# Mutating a nanobody against a Microcoleus Uma2 family endonuclease

The target is a Uma2 family endonuclease from an unclassified Microcoleus.

Target sequence: MPYSANLKFRCVRPDSTVDFDRDVKVPNYARSGIQEVWLWDLEENCLEVYRQPTINGYTSIQKFERGQQISPLAFPDFVVSIDLILG

Starting nanobody, numbered sequentially rather than by an antibody scheme: QVQLVESGGGSVQAGGSLRLSCAASGQTSSIDAYGWFRQAPGKEREGVAALFTIIGFRYYADSVKGRFTVSLDNAKNTVYLQMNSLKPEDTALYYCAATTRGFSLEVRASDFDYWGQGTQVTVSA

In silico complex, binder last:
């Protein structure tokens, strides 16, 4: 069975770089078949959502900002406000 | 850095209850998730329950759903695992874990950076 939806939720701190997560970790998650990744970008104050994994990366990449809502693929009835994530 | 100290393990008869505690100290505001894991002799470590602090989502393994409850007391930085209707198959060494680098809904041990020492739970028939 392929993976059910997975949520990787990443908080980018001032002493870390989101480029490593984007360029290294997220492609590795896609190659592993992880269905969904959330990357929290503190510098841009947004949530990046990756879906539709392939061996070459994710084919769906969306940014979410304050005032928006999202549900994980695995839990469509669990609605999360981006405001709650961003604080 | 985060330190985790567990307590509350012990022996109980089947059908009984125990409450495990995990006191967190250090940079606890950076914690993205707490997890409870267990390992029985001869088996791999498995995720039992998790609390994803930012989104407030609680995960339970199918084997414990409806019997175990995870909760967090933010004022005390203490995570609890209430274990009800215990079965002999729940016998294991239970670990508290935390991560500051994000998490996944599969609750995999490799996603957790900080670990407690483990506390033994023994459930007799």
């Amino acid at each position: 069975m392929p993976y059910s939806a997975n949520l990787k939720f990443r908080c980018v701190r001032p002493d870390s770089t989101v480029d490593f997560d984007r360029d290294v970790k997220v492609p590795n998650y896609a190659r592993s078949g992880i269905q969904e990744v959330w990357l929290w970008d503190l510098e841009e104050n947004c949530l990046e959502v990756y879906r539709q994994p392939t061996i070459n990366g994710y084919t769906s990449i969306q940014k979410f900002e304050r005032g928006q809502q999202i549900s994980p693929l695995a839990f469509p009835d669990f609605v999360v406000s981006i405001d709650l994530i961003l604080g | 850095q985060v330190q985790l100290v567990e307590s509350g393990g012990g022996s109980v008869q089947a059908g009984g209850s125990l409450r495990l505690s995990c006191a967190a100290s250090g940079q606890t505001s950076s914690i993205d998730a707490y997890g409870w894991f267990r390992q029985a002799p001869g088996k791999e470590r498995e995720g039992v329950a998790a609390l994803f602090t930012i989104i407030g989502f609680r995960y339970y393994a199918d084997s414990v759903k409806g019997r175990f409850t995870v909760s967090l007391d933010n004022a005390k930085n203490t995570v609890y695992l209430q274990m009800n209707s215990l079965k002999p198959e729940d016998t294991a060494l239970y670990y508290c874990a935390a991560t500051t680098r994000g998490f996944s809904l599969e609750v995999r041990a490799s996603d957790f950076d900080y670990w407690g020492q483990g506390t033994q739970v023994t459930v007799s028939a």

All structures and binding outcomes here are computed predictions, not measurements.

## Candidate 1: I55->Y/L105->I/R108->L

I55->Y/L105->I/R108->L ranks worse than the starting nanobody, which remains the parent sequence. In the parent, I55 in CDR2 rests against the target's F78 and V80, L105 in CDR3 meets the target's L7 and F75, and R108 has no stable partner. The mutant cannot be placed reliably, so its contacts are unknown. A bulkier tyrosine or a differently branched isoleucine may fit these hydrophobic spots poorly.

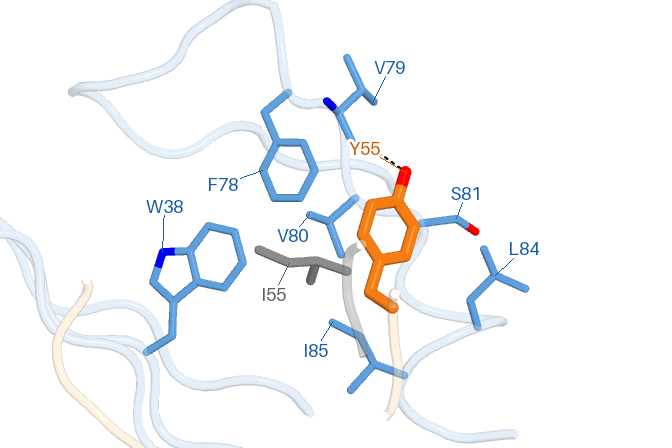
I55->Y near target W38, F78 and V80, with the old side chain gray, the new one orange and target residues blue. The close-ups each come from a single predicted structure, whose polar contacts are dashed; the text counts only contacts that most of the models share.

## Candidate 2: F57->L/T100->I/S110->G

With F57->L/T100->I/S110->G, predicted affinity is essentially unchanged, and the parent is kept. F57 in CDR2 lies against target F75 and F78, while in CDR3, T100 grazes target R13 and S110 makes no lasting contact. Leucine could preserve some of the ring's hydrophobic packing, though the mutant's position is too uncertain to tell.

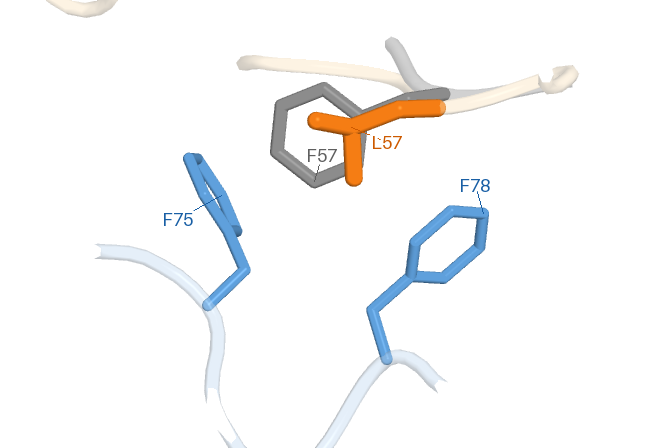
F57->L beside target F75 and F78.

## Candidate 3: I55->P/R101->F/G102->D

I55->P/R101->F/G102->D is predicted to bind worse and is dropped. Replacing R101 in CDR3 removes a positive charge near target K25, which in principle relieves repulsion. However, proline may distort CDR2, and aspartate may disturb the backbone hydrogen bond from G102 to target F9. No dependable complex emerges to separate these effects.

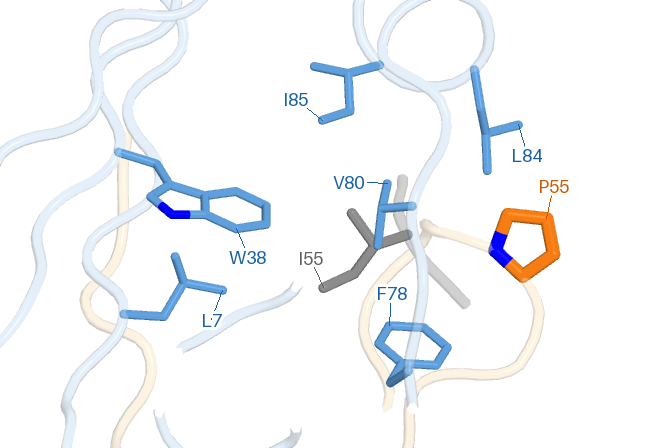
I55->P, overlaid on the parent's pose, near target W38, F78 and V80.

## Candidate 4: I55->L/F103->L/L105->Y

Predicted affinity decreases with I55->L/F103->L/L105->Y. In the parent, F103 in CDR3 covers target L7 and F9 and forms a backbone hydrogen bond with target K8. I55 and L105 also make hydrophobic contacts, so reshaping all three probably spoils the fit, although the new arrangement is unresolved.

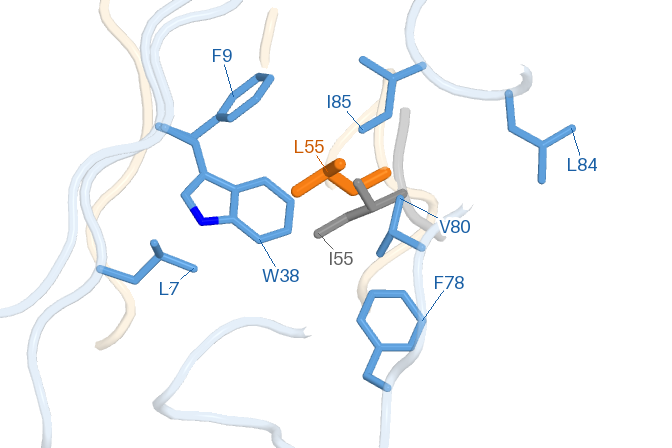
I55->L among target W38, F78, V80 and I85.

## Candidate 5: I54->V/F57->N/F103->L

The I54->V/F57->N/F103->L mutant is expected to be a weaker binder. The parent's I54, in CDR2, sits against target W40 and I85. Valine trims that side chain, while the other mutations remove aromatic rings from the interface, one in exchange for a polar amide. With no trustworthy placement, the loss cannot be assigned to any one of them.

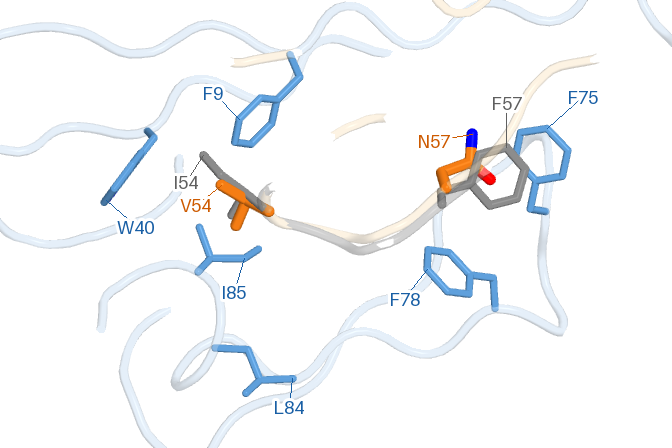
I54->V/F57->N with target W40, F75, F78 and I85.

## Candidate 6: I54->W/F57->V

I54->W/F57->V ranks worse, so the parent sequence stands. Tryptophan may be too large for the space beside target W40 and I85, and valine too short to span target F75 and F78. Both ideas rest on the parent's contacts, since the mutant finds no clear binding mode.

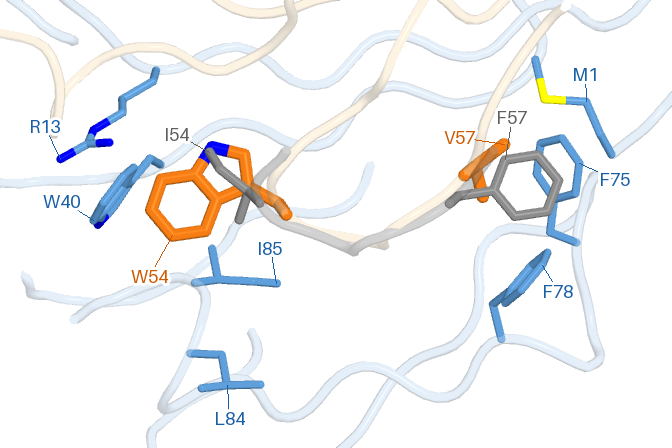
I54->W/F57->V near target W40, F75, F78 and I85.

## Candidate 7: I54->F/T100->Y/S104->E

I54->F/T100->Y/S104->E ranks about level with the parent and is not adopted. In CDR3, E104 still leans on target K8 and adds a salt bridge to it, but lacks the backbone hydrogen bond that S104 makes with target L7. F54 gives up target W40 and I85 for a glancing contact with L84, Y100 has no steady partner, and F103 stops packing against target F9. The new charge pair may just offset these losses.

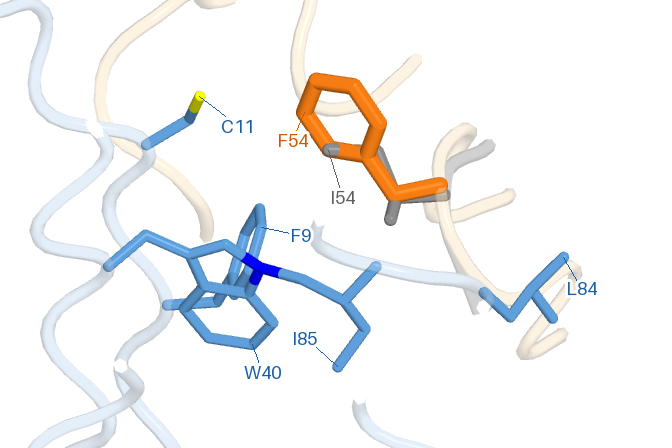
I54->F with target W40, L84 and I85.

## Candidate 8: F57->Y/E106->R

For F57->Y/E106->R, predicted affinity decreases. Tyrosine adds a hydroxyl to a ring that faces the nonpolar target F75 and F78. Arginine reverses the charge at CDR3 position 106, where glutamate only brushes target N6. Either could be costly, and the mutant's contacts cannot be determined.

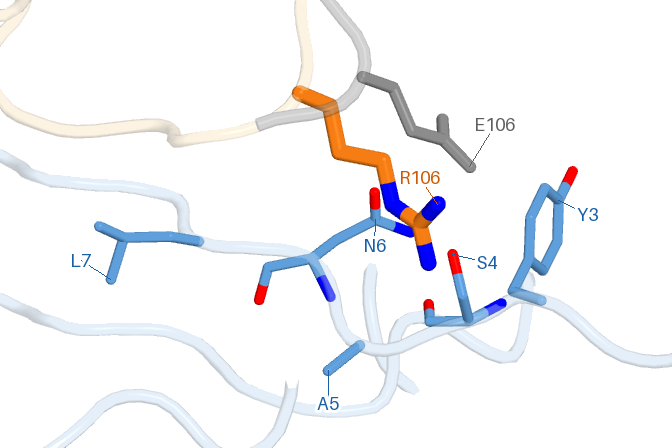
E106->R, laid onto the parent's pose, alongside target Y3 through L7.

## Candidate 9: G102->I/D111->Y

The CDR3 pair G102->I/D111->Y is predicted to bind worse. The parent's D111 forms a salt bridge with target K8, which neutral tyrosine cannot reproduce. A branched isoleucine might also crowd the backbone pairing with target F9, though there is no reliable structure to check.

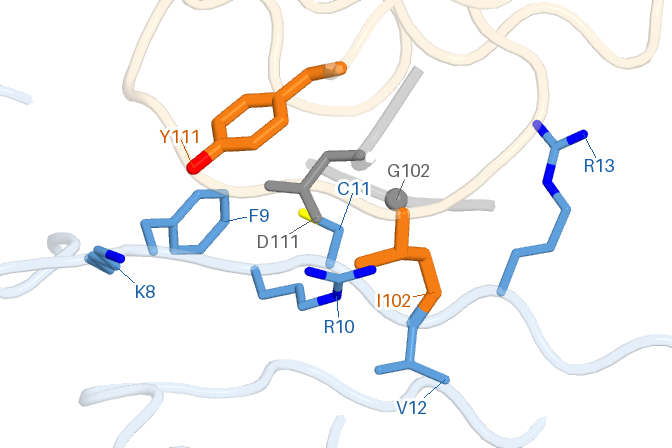
G102->I/D111->Y along target K8 through R13.

## Candidate 10: F57->A/T100->Y

F57->A/T100->Y ranks worse. Alanine leaves only a methyl group where the parent presents a ring to target F75 and F78. The mutant's geometry is uncertain, but T100->Y also appears in the neutral candidate 7, making the missing ring the likelier cause.

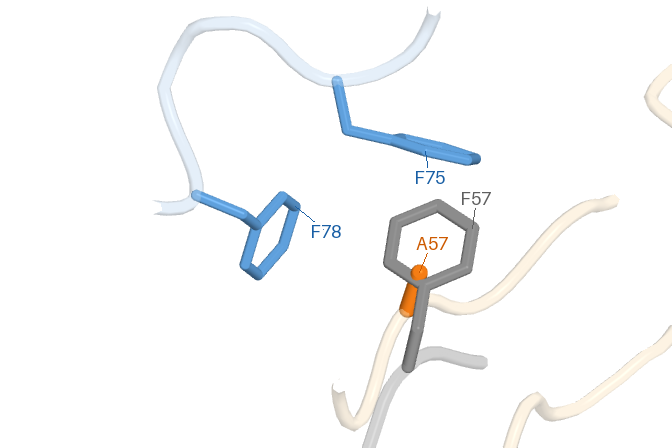
F57->A opposite target F75 and F78.

## Candidate 11: G102->A/E106->S

G102->A/E106->S is predicted to bind about as well as the parent, which is retained. Whether the backbone bond to target F9 or the light touch on target N6 survives is unclear, as the complex is poorly defined. The tie suggests that small side chains are tolerated at both positions.

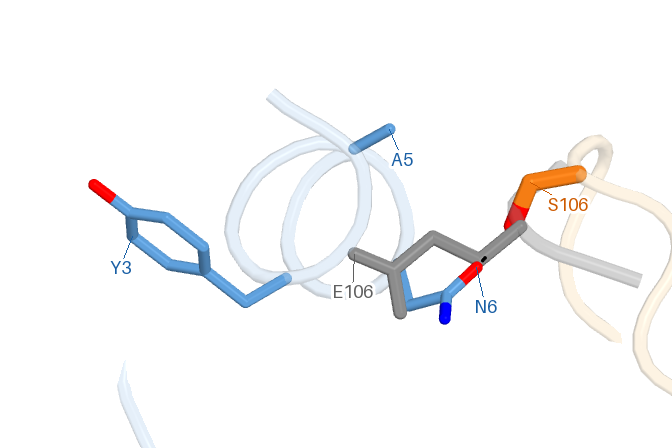
E106->S near target Y3, A5 and N6.

## Candidate 12: S30->R/F57->Y/E106->N

A weaker binder is expected from S30->R/F57->Y/E106->N. The parent's S30, in CDR1, skims target R13, so an arginine there could bring like charges together. F57->Y again adds polarity at a hydrophobic contact, as in candidate 8. Without a convincing placement, both explanations remain tentative.

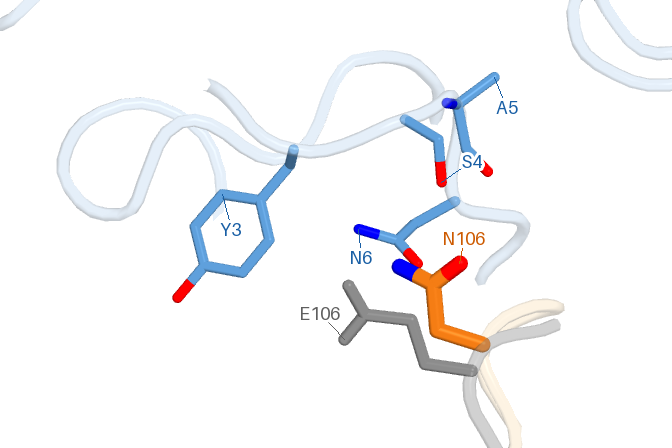
E106->N, superimposed on the parent's pose, beside target Y3 through N6.

## Candidate 13: G102->W/F103->E/E106->H

Predicted affinity decreases for G102->W/F103->E/E106->H. The parent's G102 and F103 pair through their backbones with the target strand at F9 and K8. The new contacts are unknown, but tryptophan could obstruct that pairing, and charged glutamate is an unlikely substitute for a ring lying on target L7 and F9.

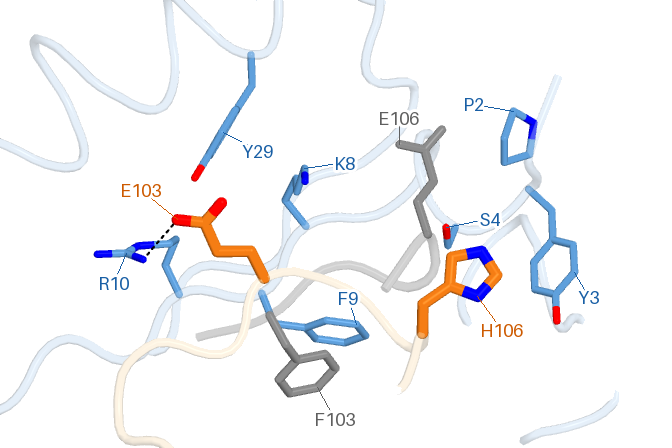
F103->E/E106->H with target Y3, K8, F9 and R10.

## Candidate 14: F57->I/E106->R

F57->I/E106->R ranks worse and is discarded. Isoleucine is hydrophobic but may have the wrong shape for target F75 and F78. E106->R, shared with candidate 8, could equally be responsible, and the prediction is too indistinct to decide.

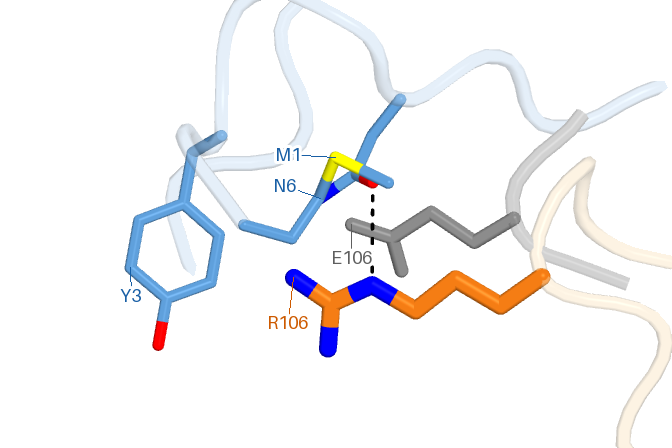
E106->R near target M1, Y3 and N6.

## Candidate 15: D32->L/G102->S

D32->L/G102->S ranks far better and becomes the parent sequence. In CDR1, D32 has only a marginal contact with target R13, whereas L32 nestles against target F9, C11 and W40. In CDR3, S102 rests on target R10, replacing glycine's backbone bond to target F9.

The neighbors adjust too. The binder's R101 gains a backbone hydrogen bond with target C11 and no longer sits near target K25, while I55 trades target F78 for W38. Leucine plausibly covers a hydrophobic patch where a charged aspartate would be costly to bury, but neither mutation is tested alone, so the credit belongs to the pair.

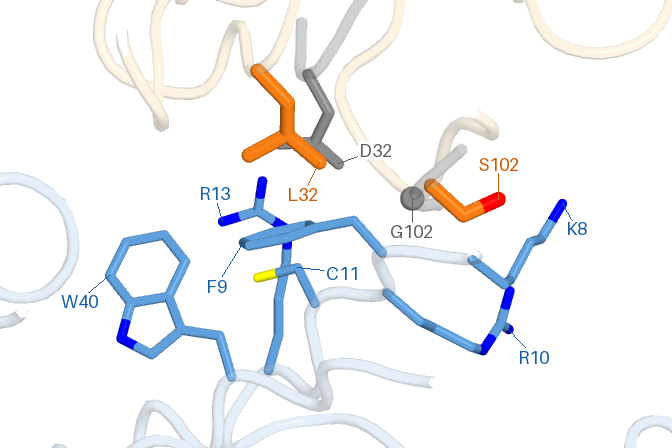
D32->L/G102->S with target F9, R10, C11, R13 and W40.

## Candidate 16: R101->F/L105->A/E106->R

Against the new parent, R101->F/L105->A/E106->R is predicted to bind far worse. All three parent residues touch the target: R101 bonds to its C11 backbone, L105 lies on its L7 and F75, and E106 now rests on its A5. Alanine probably forfeits leucine's packing, and the other mutations may add to the damage. The mutant has no well-defined bound position.

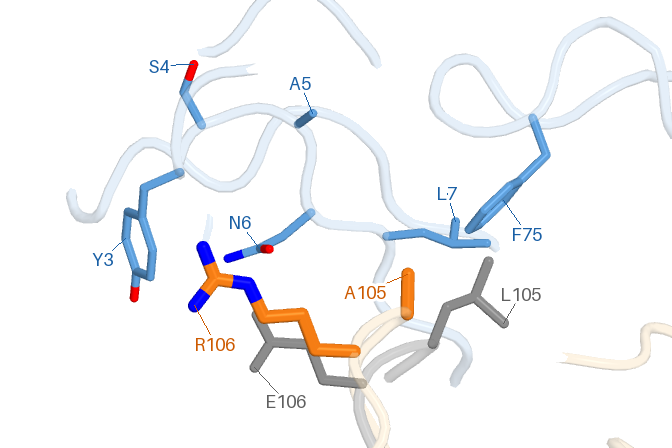
L105->A/E106->R near target A5, L7 and F75.

## Candidate 17: I54->V/T100->I/E106->G

Predicted affinity increases with I54->V/T100->I/E106->G, and all three mutations join the parent sequence. V54 keeps isoleucine's partners, target F9, W40 and I85. I100 loses threonine's backbone hydrogen bond to target R13 and only grazes target C11, while G106 exchanges packing on target A5 for a faint contact with Y3.

These contacts do not explain the gain. I54->V and T100->I also occur in candidates 5 and 2, respectively, which shows that a rejected combination does not rule out its members.

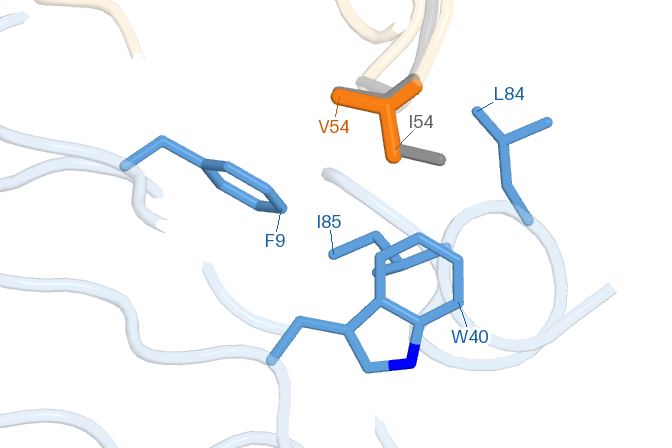
I54->V among target F9, W40, L84 and I85.

## Candidate 18: V54->I/R101->E

V54->I/R101->E is expected to be a weaker binder and is not kept. The restored I54 touches the same target residues as valine. E101 retains the backbone bond to target C11 and adds a salt bridge with target R10, so the contacts give no reason for the decline. Valine may fit more comfortably, or glutamate may cost more to desolvate than its salt bridge repays.

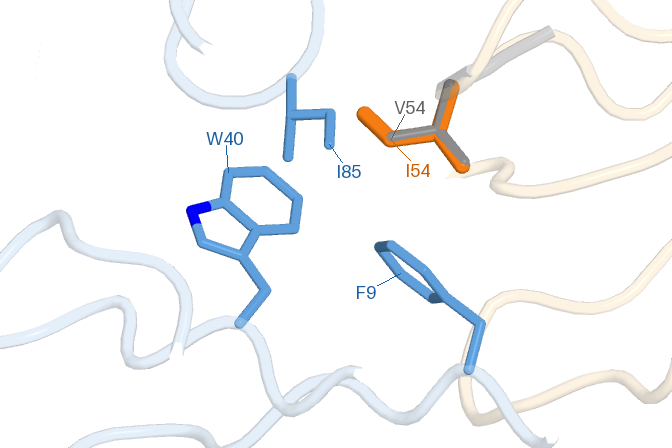
V54->I against target F9, W40 and I85.

## Candidate 19: S29->Y/V54->I/R101->E

S29->Y/V54->I/R101->E ranks far worse, leaving the parent in place. Neither serine nor tyrosine at CDR1 position 29 contacts the target consistently. I54 keeps valine's partners, and E101 holds the backbone bond to target C11 without the salt bridge. Elsewhere, L32 loses target W40 and L105 gains target P72. Only S29->Y distinguishes this candidate from candidate 18, so tyrosine may act indirectly by shifting CDR1.

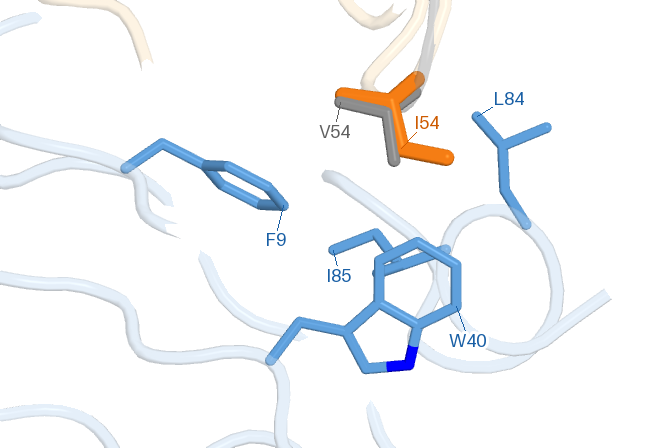
V54->I with target F9, W40, L84 and I85.

## The final design and what the target favors

Candidate 17 is the best overall, carrying D32->L/I54->V/T100->I/G102->S/E106->G. It ranks far better than the starting nanobody, and its interface is predicted with moderate confidence.

Final sequence: QVQLVESGGGSVQAGGSLRLSCAASGQTSSILAYGWFRQAPGKEREGVAALFTVIGFRYYADSVKGRFTVSLDNAKNTVYLQMNSLKPEDTALYYCAATIRSFSLGVRASDFDYWGQGTQVTVSA

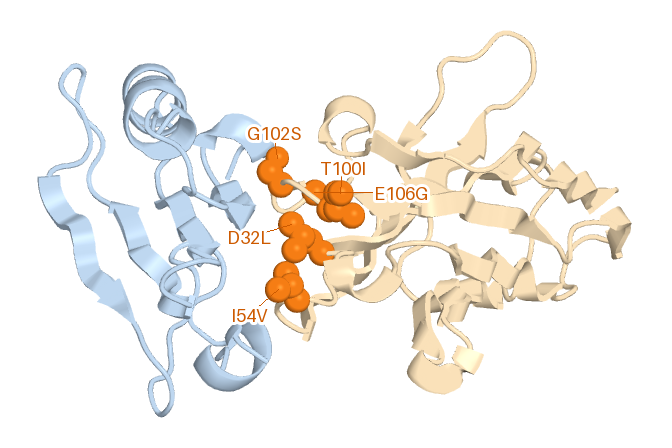
The whole final complex, with the target pale blue, the binder pale orange and side chains that differ from the start as orange spheres.

The predictions favor a binder that covers the target's hydrophobic surface with well-fitted nonpolar side chains. The binder's L32 meets target F9, C11 and W40, V54 meets F9, W40 and I85, and I55 meets F9, W38, V80 and I85. Its F57 covers target F75 and F78, with leucine the only replacement seen without a loss, and its L105 covers target L7 and F75.

In CDR3, the favored design follows the target strand, with backbone hydrogen bonds from R101 to target C11 and from F103 to target F9, which the F103 ring also touches. It has a small serine at 102 against target R10, an acidic D111 paired with target K8, and a glycine at the peripheral position 106.

The predictions argue against polar or much smaller residues at binder positions 57 and 103, bulky or charged ones at 102, arginine at 106, tyrosine at 29, and replacing I55, R101, L105 or D111. Most of these lessons come from combined mutations, so they are tendencies. An added salt bridge never comes with a better rank here, whereas the largest predicted gain accompanies wider hydrophobic coverage and backbone pairing with target C11.